# Nanobody substitutions against a bacterial transferase hexapeptide protein

The target is a bacterial transferase hexapeptide (six repeat-containing) protein.

Target sequence: MKIQNNVSVYQGVTIEDEVFVGPSAVFTNDFRPRAQNPDWTITPTLVRRGASIGANATLVCGIEVGEYAMIAAGSVVTKDVQPYQLVAGNPARPKGWVDEKGEVVSRDVDTPPQRG

Starting nanobody, numbered sequentially along the chain: EVQLVESGGGLVQPGGSLRLSCAASGFDIGYFFISWVRQAPGKGLEWIGRIGGHGSTNYNPSLKSLVTISRDNSKNTLYLQMNSLRAEDTATYYCARPSSGFGQDRVGVGGLAYWGQGTTVTVSS

Folding the sequences together gives this model.
């Protein structure tokens, strides 16, 4: 696991082995923009083995980032990311698929490559 | 074409165990979080849990002690092991995966686009 400078990791965030977290990435776990109903439940954010989180990315609470998924720099991730999926943008959208080395193996967002 | 086919349902006595299968074709199960979902007669969908490409699992907390989801990538197949079954576990059981064009909710049935036809489990004496 490698976490760069100025990364905010709040309670309820789980980051597995071999995850790369780029500088200034933000993990939120706050459902309540206003604390008027204070009995909140933390919905865990889970970042699975081998995933890469780009610089300045924001991961909204309650999501899971799949194994070896890749989140492009500056992305705002509001939904789960599938294993090996490349996502980018605000809100983040599928852009393709990567391998365990992070190399793009397909830009066909609707059809993942077959691994045999 | 994406297909999911559930099997292994049937009649089981209370306290019994059952393993359901979900055979996938048209895609590699390693690229998706794939969910098990059930629907009891006259009830809504209840999400059971899901499994990722390297075996990471998430479960409905109310069912976590009763179920185990596993996979066999060489057969492109998922399994749902259920133990200590009760009458309220009577349901049609589905496996489902998301569309790759839209995000999936980690918990619940949101974002699930491809569903099998289901396999029926009846728990009764």
């Amino acid at each position: 696991m490698k976490i760069q400078n100025n990364v905010s990791v709040y309670q309820g965030v789980t980051i597995e082995d071999e995850v790369f977290v780029g500088p200034s990435a933000v993990f939120t776990n706050d459902f309540r923009p206003r604390a008027q109903n204070p009995d909140w439940t933390i919905t865990p954010t889970l970042v699975r083995r081998g995933a890469s989180i780009g610089a300045n990315a924001t991961l909204v609470c309650g999501i899971e980032v799949g194994e070896y998924a890749m989140i492009a720099a500056g992305s705002v991730v509001t939904k789960d990311v599938q294993p090996y999926q490349l996502v980018a943008g605000n809100p983040a959208r599928p852009k393709g698929w990567v391998d365990e080395k992070g190399e793009v193996v397909s830009r066909d967002v609707d059809t993942p490559p077959q691994r045999g | 074409e994406v297909q999911l086919v559930e099997s292994g349902g049937g009649l089981v006595q209370p306290g019994g165990s059952l393993r359901l299968s979900c055979a996938a074709s048209g895609f590699d199960i390693g690229y998706f979080f794939i969910s098990w979902v059930r629907q009891a007669p006259g009830k809504g969908l209840e999400w059971i849990g899901r499994i990722g490409g390297h075996g990471s699992t998430n479960y409905n907390p109310s069912l976590k002690s009763l179920v185990t989801i596993s996979r066999d990538n060489s057969k492109n197949t998922l399994y749902l092991q259920m133990n200590s079954l009760r009458a309220e576990d009577t349901a049609t059981y589905y496996c489902a995966r998301p569309s790759s064009g839209f995000g999936q909710d980690r918990v619940g049935v949101g974002g699930l686009a491809y569903w099998g036809q289901g396999t029926t489990v009846t728990v009764s004496s």

Every structure and binding outcome here comes from prediction, not measurement.

## Val107Gly

Binder Val107, in CDR3, makes no lasting contact with the target. Evaluated computationally, Val107Gly helps binding. Glycine makes none either, so contacts do not explain the gain; the loop may simply bend more easily. This mutant becomes the running best.

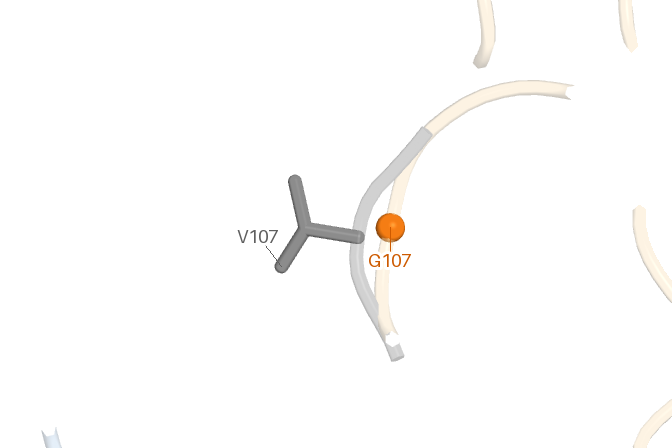
Val107Gly, with the old side chain gray and the new residue orange; target residues, blue in other close-ups, are too distant to draw. Each close-up shows one of several predicted models, with close polar atoms joined by dashes; the description keeps to bonds found in a majority of the models.

## Phe32Ile and Asp105Leu

In CDR1, Phe32 rests against target Gln82, Trp97 and Pro112, while CDR3's Asp105 forms a salt bridge with target Lys79. The substitutions render the binder less potent in prediction. Ile32 reaches only Gln82, and Leu105 just grazes target Asp80. Lost aromatic packing, lost charge pairing or both could be responsible. Neither substitution is kept.

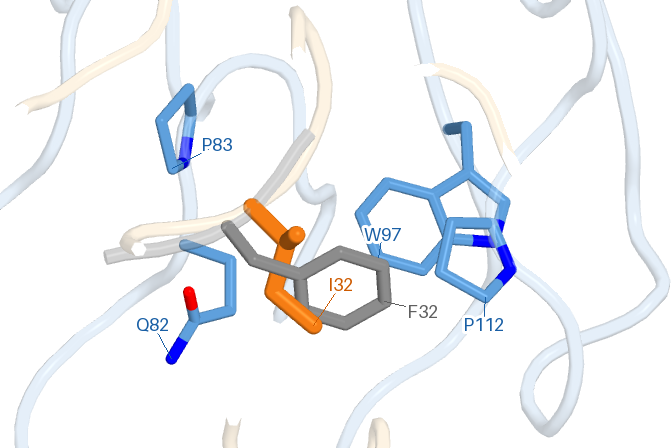
Phe32Ile beside target Gln82, Trp97 and Pro112.

## Pro98Leu

Pro98, at the base of CDR3, only brushes target Gln82. Given Pro98Leu, the model expects diminished binding. Leucine adds no packing, and binder Ser100 loses its hydrogen bond to the backbone of target Val109. Proline's rigid ring may help position the loop, and it stays.

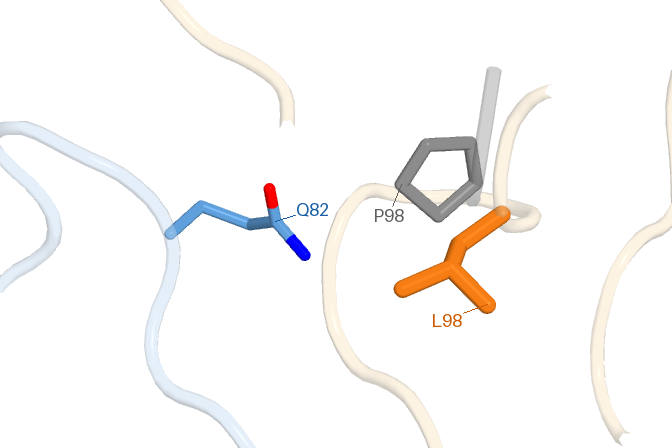
Pro98Leu near target Gln82.

## Gly30Val, Phe32Ile and Phe33Gln

In CDR1, Gly30 skims target Pro83 and Tyr84, and Phe32 meets target Gln82, Trp97 and Pro112. Binder Phe33 lies across target Glu64, Gly66, Gln82 and Pro83. Together the substitutions badly hurt predicted binding. The mutant cannot be placed reliably on the target, plausibly because two adjacent rings disappear at once. The running best stands.

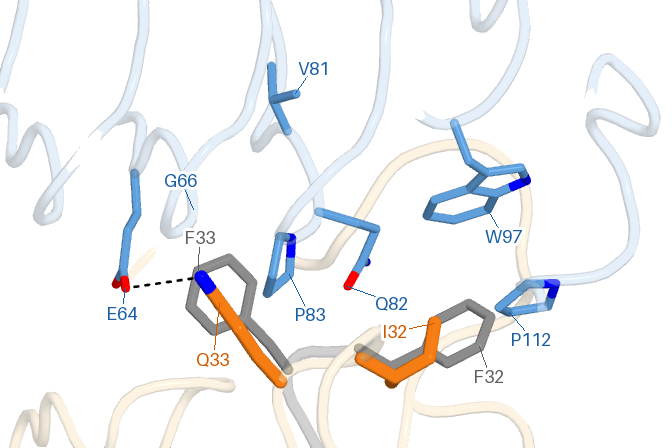
Phe33Gln and Phe32Ile with target Glu64, Gln82, Pro83 and Trp97.

## Tyr31Thr, Gly53Asp and Ser100Asn

CDR1's Tyr31 nestles among target Tyr84, Trp97, Pro112, Pro113 and Arg115. The backbone of CDR2's Gly53 hydrogen-bonds to target Glu67, and CDR3's Ser100 to target Gln85, Val109 and Asp110. This combination renders the binder far less potent in the model. No dependable complex emerges. Losing the ring, placing an acid beside Glu67 and crowding position 100 are all possible causes. The mutant is dropped.

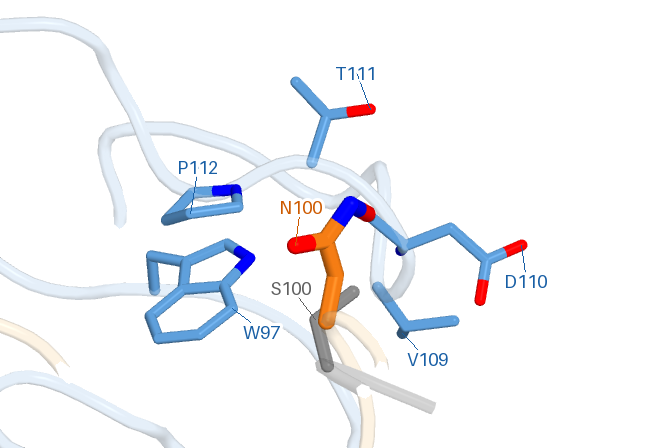
Ser100Asn beside target Trp97, Val109 and Asp110.

## Phe33Tyr, Ser100Arg and Arg106His

Binder Phe33 covers the patch around target Gly66, and Ser100 sits against target Trp97 and Asp110. CDR3's Arg106 reaches target Pro44, Leu46, Glu64 and Asp80. Given these substitutions, expected binding is greatly diminished. The binding geometry becomes uncertain. The added hydroxyl or long arginine may not fit, and histidine has less reach, but their effects cannot be separated. None is retained.

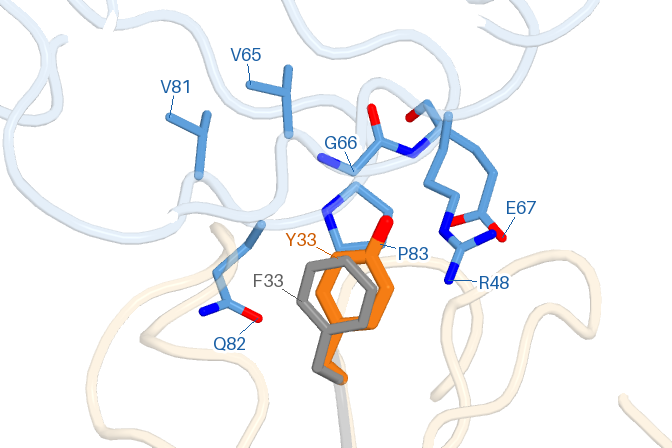
Phe33Tyr, laid onto the earlier design's pose, with target Gly66, Gln82 and Pro83.

## Gln104Gly

CDR3's Gln104 shares a backbone-to-backbone hydrogen bond with target Asp80. Gln104Gly neither helps nor hurts computed binding appreciably. Glycine only brushes Asp80, suggesting that this bond is dispensable here. The running best keeps glutamine.

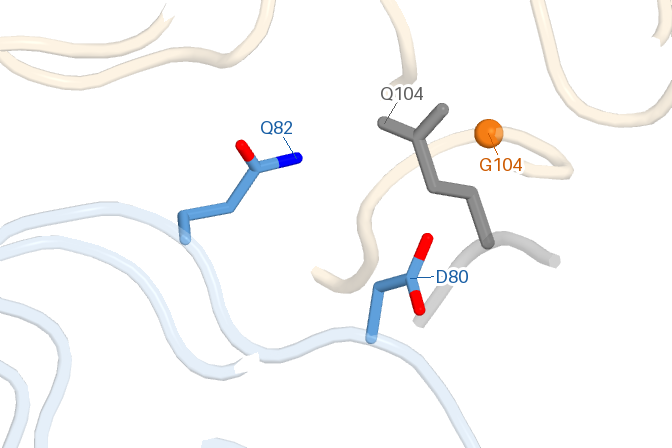
Gln104Gly with target Asp80 and Gln82.

## His54Ile, Asn58Val and Ser100Ala

In CDR2, His54 contacts target Glu67, Tyr68 and Tyr84, and Asn58 hydrogen-bonds to target Glu64. The hydroxyl of binder Ser100 bonds to the target backbone at Val109 and Asp110. The substitutions render the binder more potent in prediction.

Ile54 leans on target Arg49 and Glu67, Val58 makes only glancing contacts, and binder Thr57 gains a backbone hydrogen bond to target Arg48. Ala100 keeps the backbone bond to target Gln85 and the packing against Trp97 and Asp110, so small size may matter more there than the hydroxyl. No single substitution can be credited, and all three enter the running best.

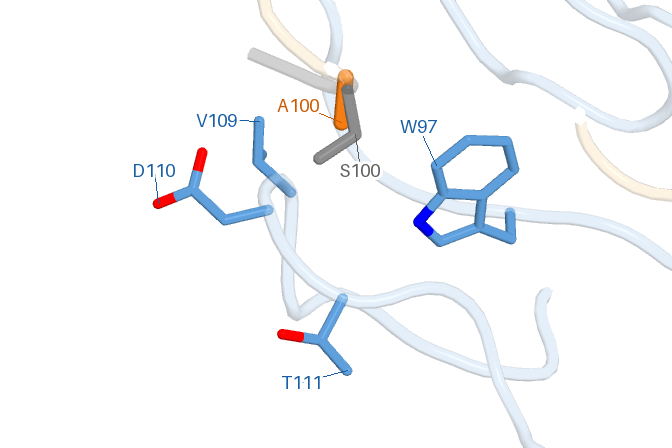
Ser100Ala against target Trp97, Val109 and Asp110.

## Tyr31Val and Gly55Tyr

Binder Tyr31 occupies the patch around target Tyr84 and Trp97, while CDR2's Gly55 lightly touches target Glu67. This pair severely hurts modelled binding. No trustworthy placement results. Valine probably cannot span the ring's contacts, and tyrosine may strain the CDR2 turn. Both are discarded.

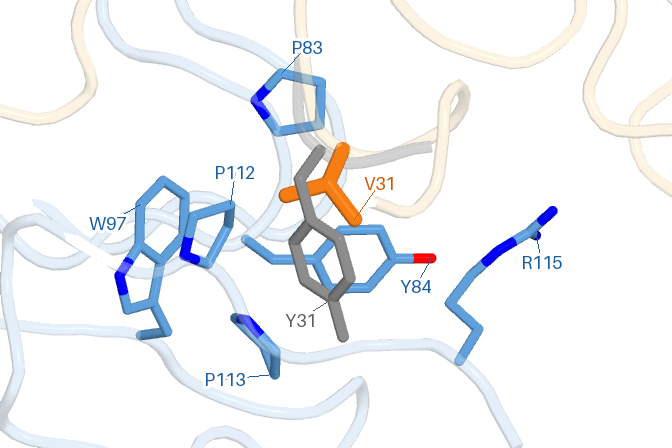
Tyr31Val among target Tyr84, Trp97, Pro112 and Pro113.

## Gly30Lys and Gly52Thr

Binder Gly30 grazes target Pro83 and Tyr84, and CDR2's Gly52 grazes target Glu67 and Pro83. Given both substitutions, the model expects essentially unaltered binding. Lys30 settles against Tyr84 and Thr52 makes only faint contacts, while binder Ser56 loses its hydrogen bond to Glu67. Gains and losses may cancel. The running best is unchanged.

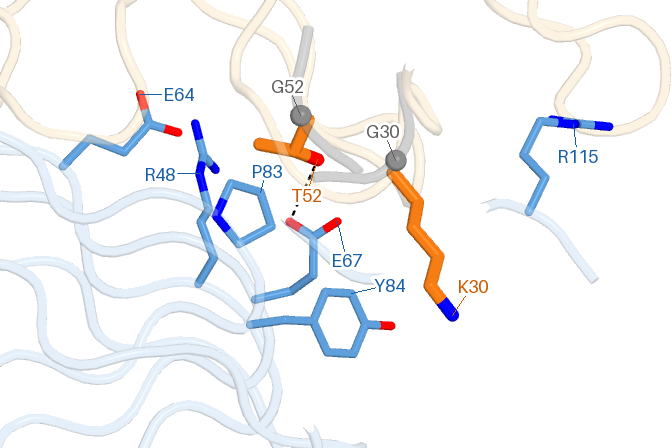
Gly30Lys and Gly52Thr with target Glu67, Pro83 and Tyr84.

## Tyr31Pro and Arg106Tyr

Binder Tyr31 contacts the target's aromatic and proline cluster, and Arg106 lies along target Pro44 and Leu46, hydrogen-bonding to the Pro44 backbone. The pair is predicted to render the binder far less potent. The complex is too uncertain to interpret. Proline removes the aromatic ring and may distort CDR1, though Arg106Tyr could also contribute. Neither is carried forward.

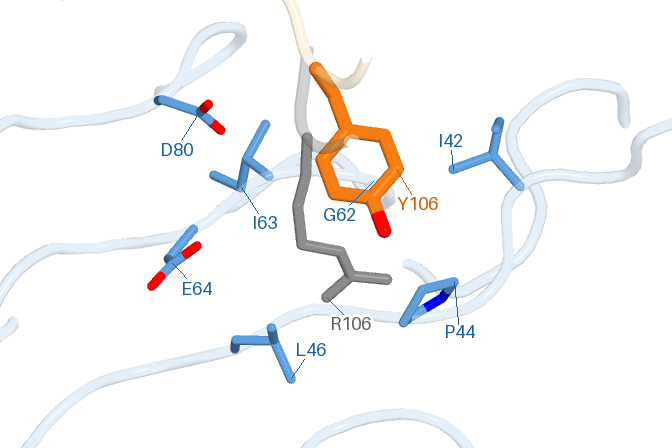
Arg106Tyr near target Pro44, Leu46 and Glu64.

## Gly30Ile

Binder Gly30 has only marginal contact with target Pro83 and Tyr84. Evaluated alone, Gly30Ile helps predicted binding. Isoleucine touches those residues just as lightly, but binder Gly26 gains a backbone hydrogen bond to target Gln114. The benefit may be indirect, through the shape of CDR1. Ile30 joins the running best.

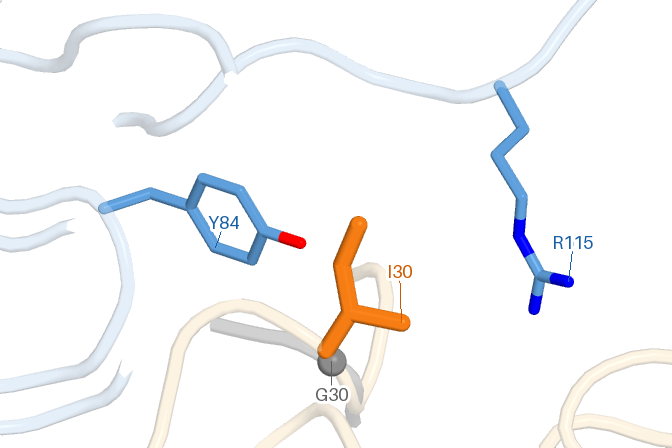
Gly30Ile near target Tyr84 and Arg115.

## Phe32Arg and Phe33Asp

Both binder phenylalanines press on target Gln82, with Phe32 extending to target Trp97 and Phe33 to target Glu64. Given these substitutions, the model expects sharply diminished binding. It finds no convincing arrangement. Charged groups probably replace the rings' packing poorly, and Asp33 may also repel Glu64. The phenylalanines stay.

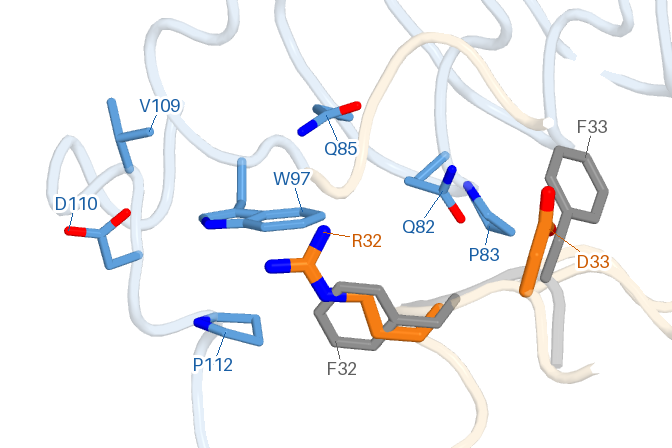
Phe33Asp and Phe32Arg, laid onto the earlier design's pose, with target Gln82, Pro83 and Trp97.

## Ile54His and Thr57Pro

In CDR2, Ile54 rests on target Arg49 and Glu67, and the Thr57 backbone hydrogen-bonds to target Arg48. Together the substitutions help computed binding. His54 adds a side-chain hydrogen bond to Glu67. Pro57 scarcely meets Arg48, but binder Ser56 now bonds to it through both backbone and side chain.

Histidine has been removed in one improved mutant and restored in another, so its value is unclear. Proline may steady the loop in a useful shape. Both substitutions enter the running best.

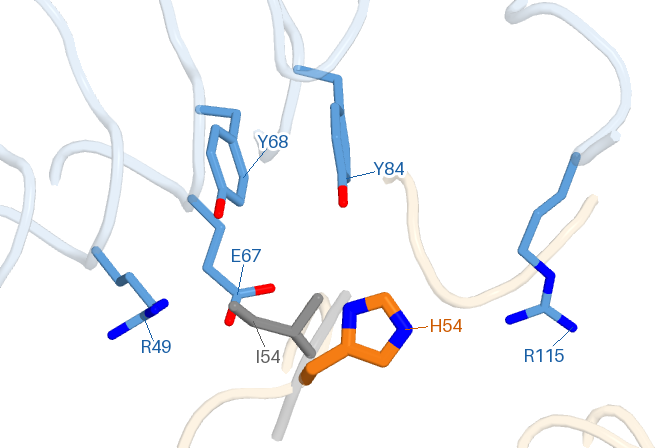
Ile54His with target Arg49, Glu67 and Tyr68.

## Tyr31Gln, Ser56Glu and Gly103Phe

Binder Tyr31 sits against target Tyr84, Trp97, Pro112 and Pro113, Ser56 bonds to target Arg48, and CDR3's Gly103 skims target Lys79 and Asp80. The substitutions render the binder much less potent in prediction. Gln31 trades the ring's packing for a hydrogen bond to the Pro113 backbone, Glu56 holds Arg48 only through its backbone, and Phe103 finds little to touch. Losing Tyr31 is a likely cause, consistent with the other mutants that replace it, though none does so alone. The running best stands.

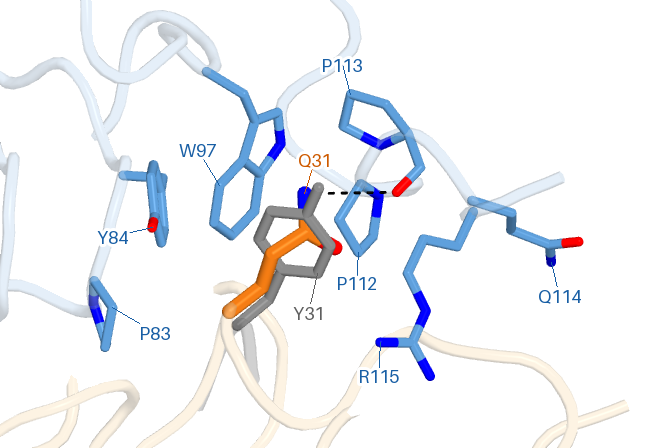
Tyr31Gln among target Tyr84, Trp97, Pro112 and Pro113.

## Ala100Trp

CDR3's Ala100 tucks against target Trp97 and Asp110. Given Ala100Trp, expected binding is greatly diminished. Tryptophan keeps the backbone bond to target Gln85 but lies against target Pro94 instead, and binder Gln104 loses its backbone bond to target Asp80. The site appears too tight for so large a ring. Alanine stays.

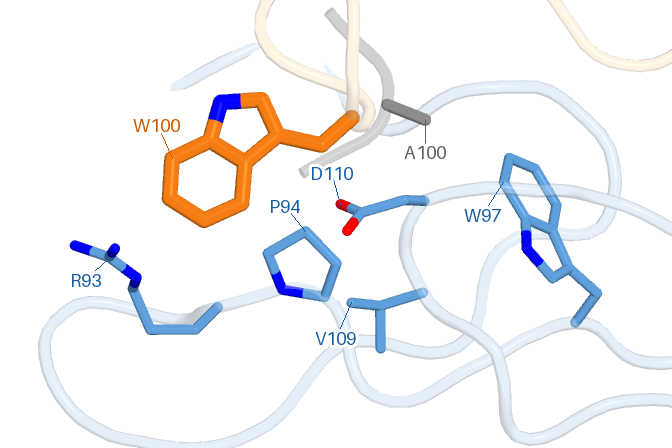
Ala100Trp with target Pro94, Trp97 and Asp110.

## Ile30Thr, Val58Asn and Gln104Gly

Binder Ile30 now rests on target Arg115, Val58 brushes target Leu46, Arg48 and Glu64, and Gln104 hydrogen-bonds to target Asp80 and Gln82. The combination hurts predicted binding. Asn58 regains its bond to Glu64, but Thr30 leaves Arg115 and Gly104 loses both bonds. Since Gln104Gly alone is neutral in an earlier background, positions 30 and 58 seem likelier causes. The mutant is set aside.

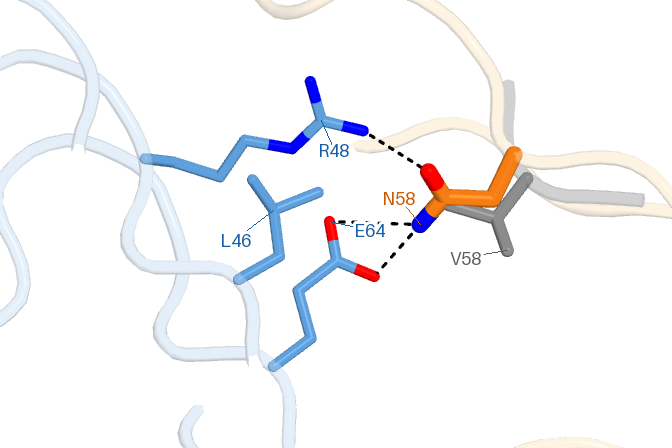
Val58Asn near target Leu46, Arg48 and Glu64.

## The overall best design

The best design carries Gly30Ile, Thr57Pro, Asn58Val, Ser100Ala and Val107Gly. It is predicted to bind far better than the starting nanobody, with a confidently modelled interface.

Final sequence: EVQLVESGGGLVQPGGSLRLSCAASGFDIIYFFISWVRQAPGKGLEWIGRIGGHGSPVYNPSLKSLVTISRDNSKNTLYLQMNSLRAEDTATYYCARPSAGFGQDRGGVGGLAYWGQGTTVTVSS

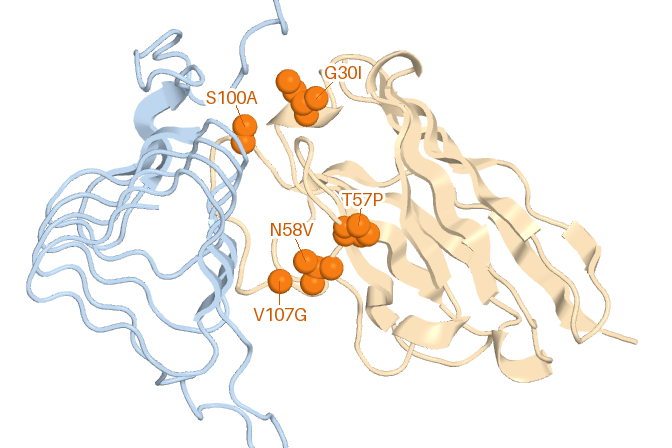
The final complex, with the target pale blue, the binder pale orange and side chains that differ from the start as orange spheres.

## What this target wants from a binder

The predictions favor an aromatic CDR1. Binder Tyr31 and Phe32 cover the surface around target Trp97 and Pro112, while Phe33 covers target Glu64, Gly66, Gln82 and Pro83. Every mutant that alters these rings fares worse, although each carries several substitutions. Next to them, isoleucine is favored over glycine at position 30.

In CDR3, the predictions favor a small residue such as alanine at 100, proline over leucine at 98, and glycine over valine at 107. In CDR2, the best combination has His54 and Ser56 hydrogen-bonding to target Glu67 and Arg48, followed by Pro57 and Val58. Salt bridges link binder Asp28 to target Arg115, Arg50 to target Glu64 and Asp80, and Asp105 to target Lys79, though none is tested alone.

The changes to avoid, by these predictions, are adding bulk at binder position 100 and exchanging the CDR1 rings for smaller, polar or charged side chains.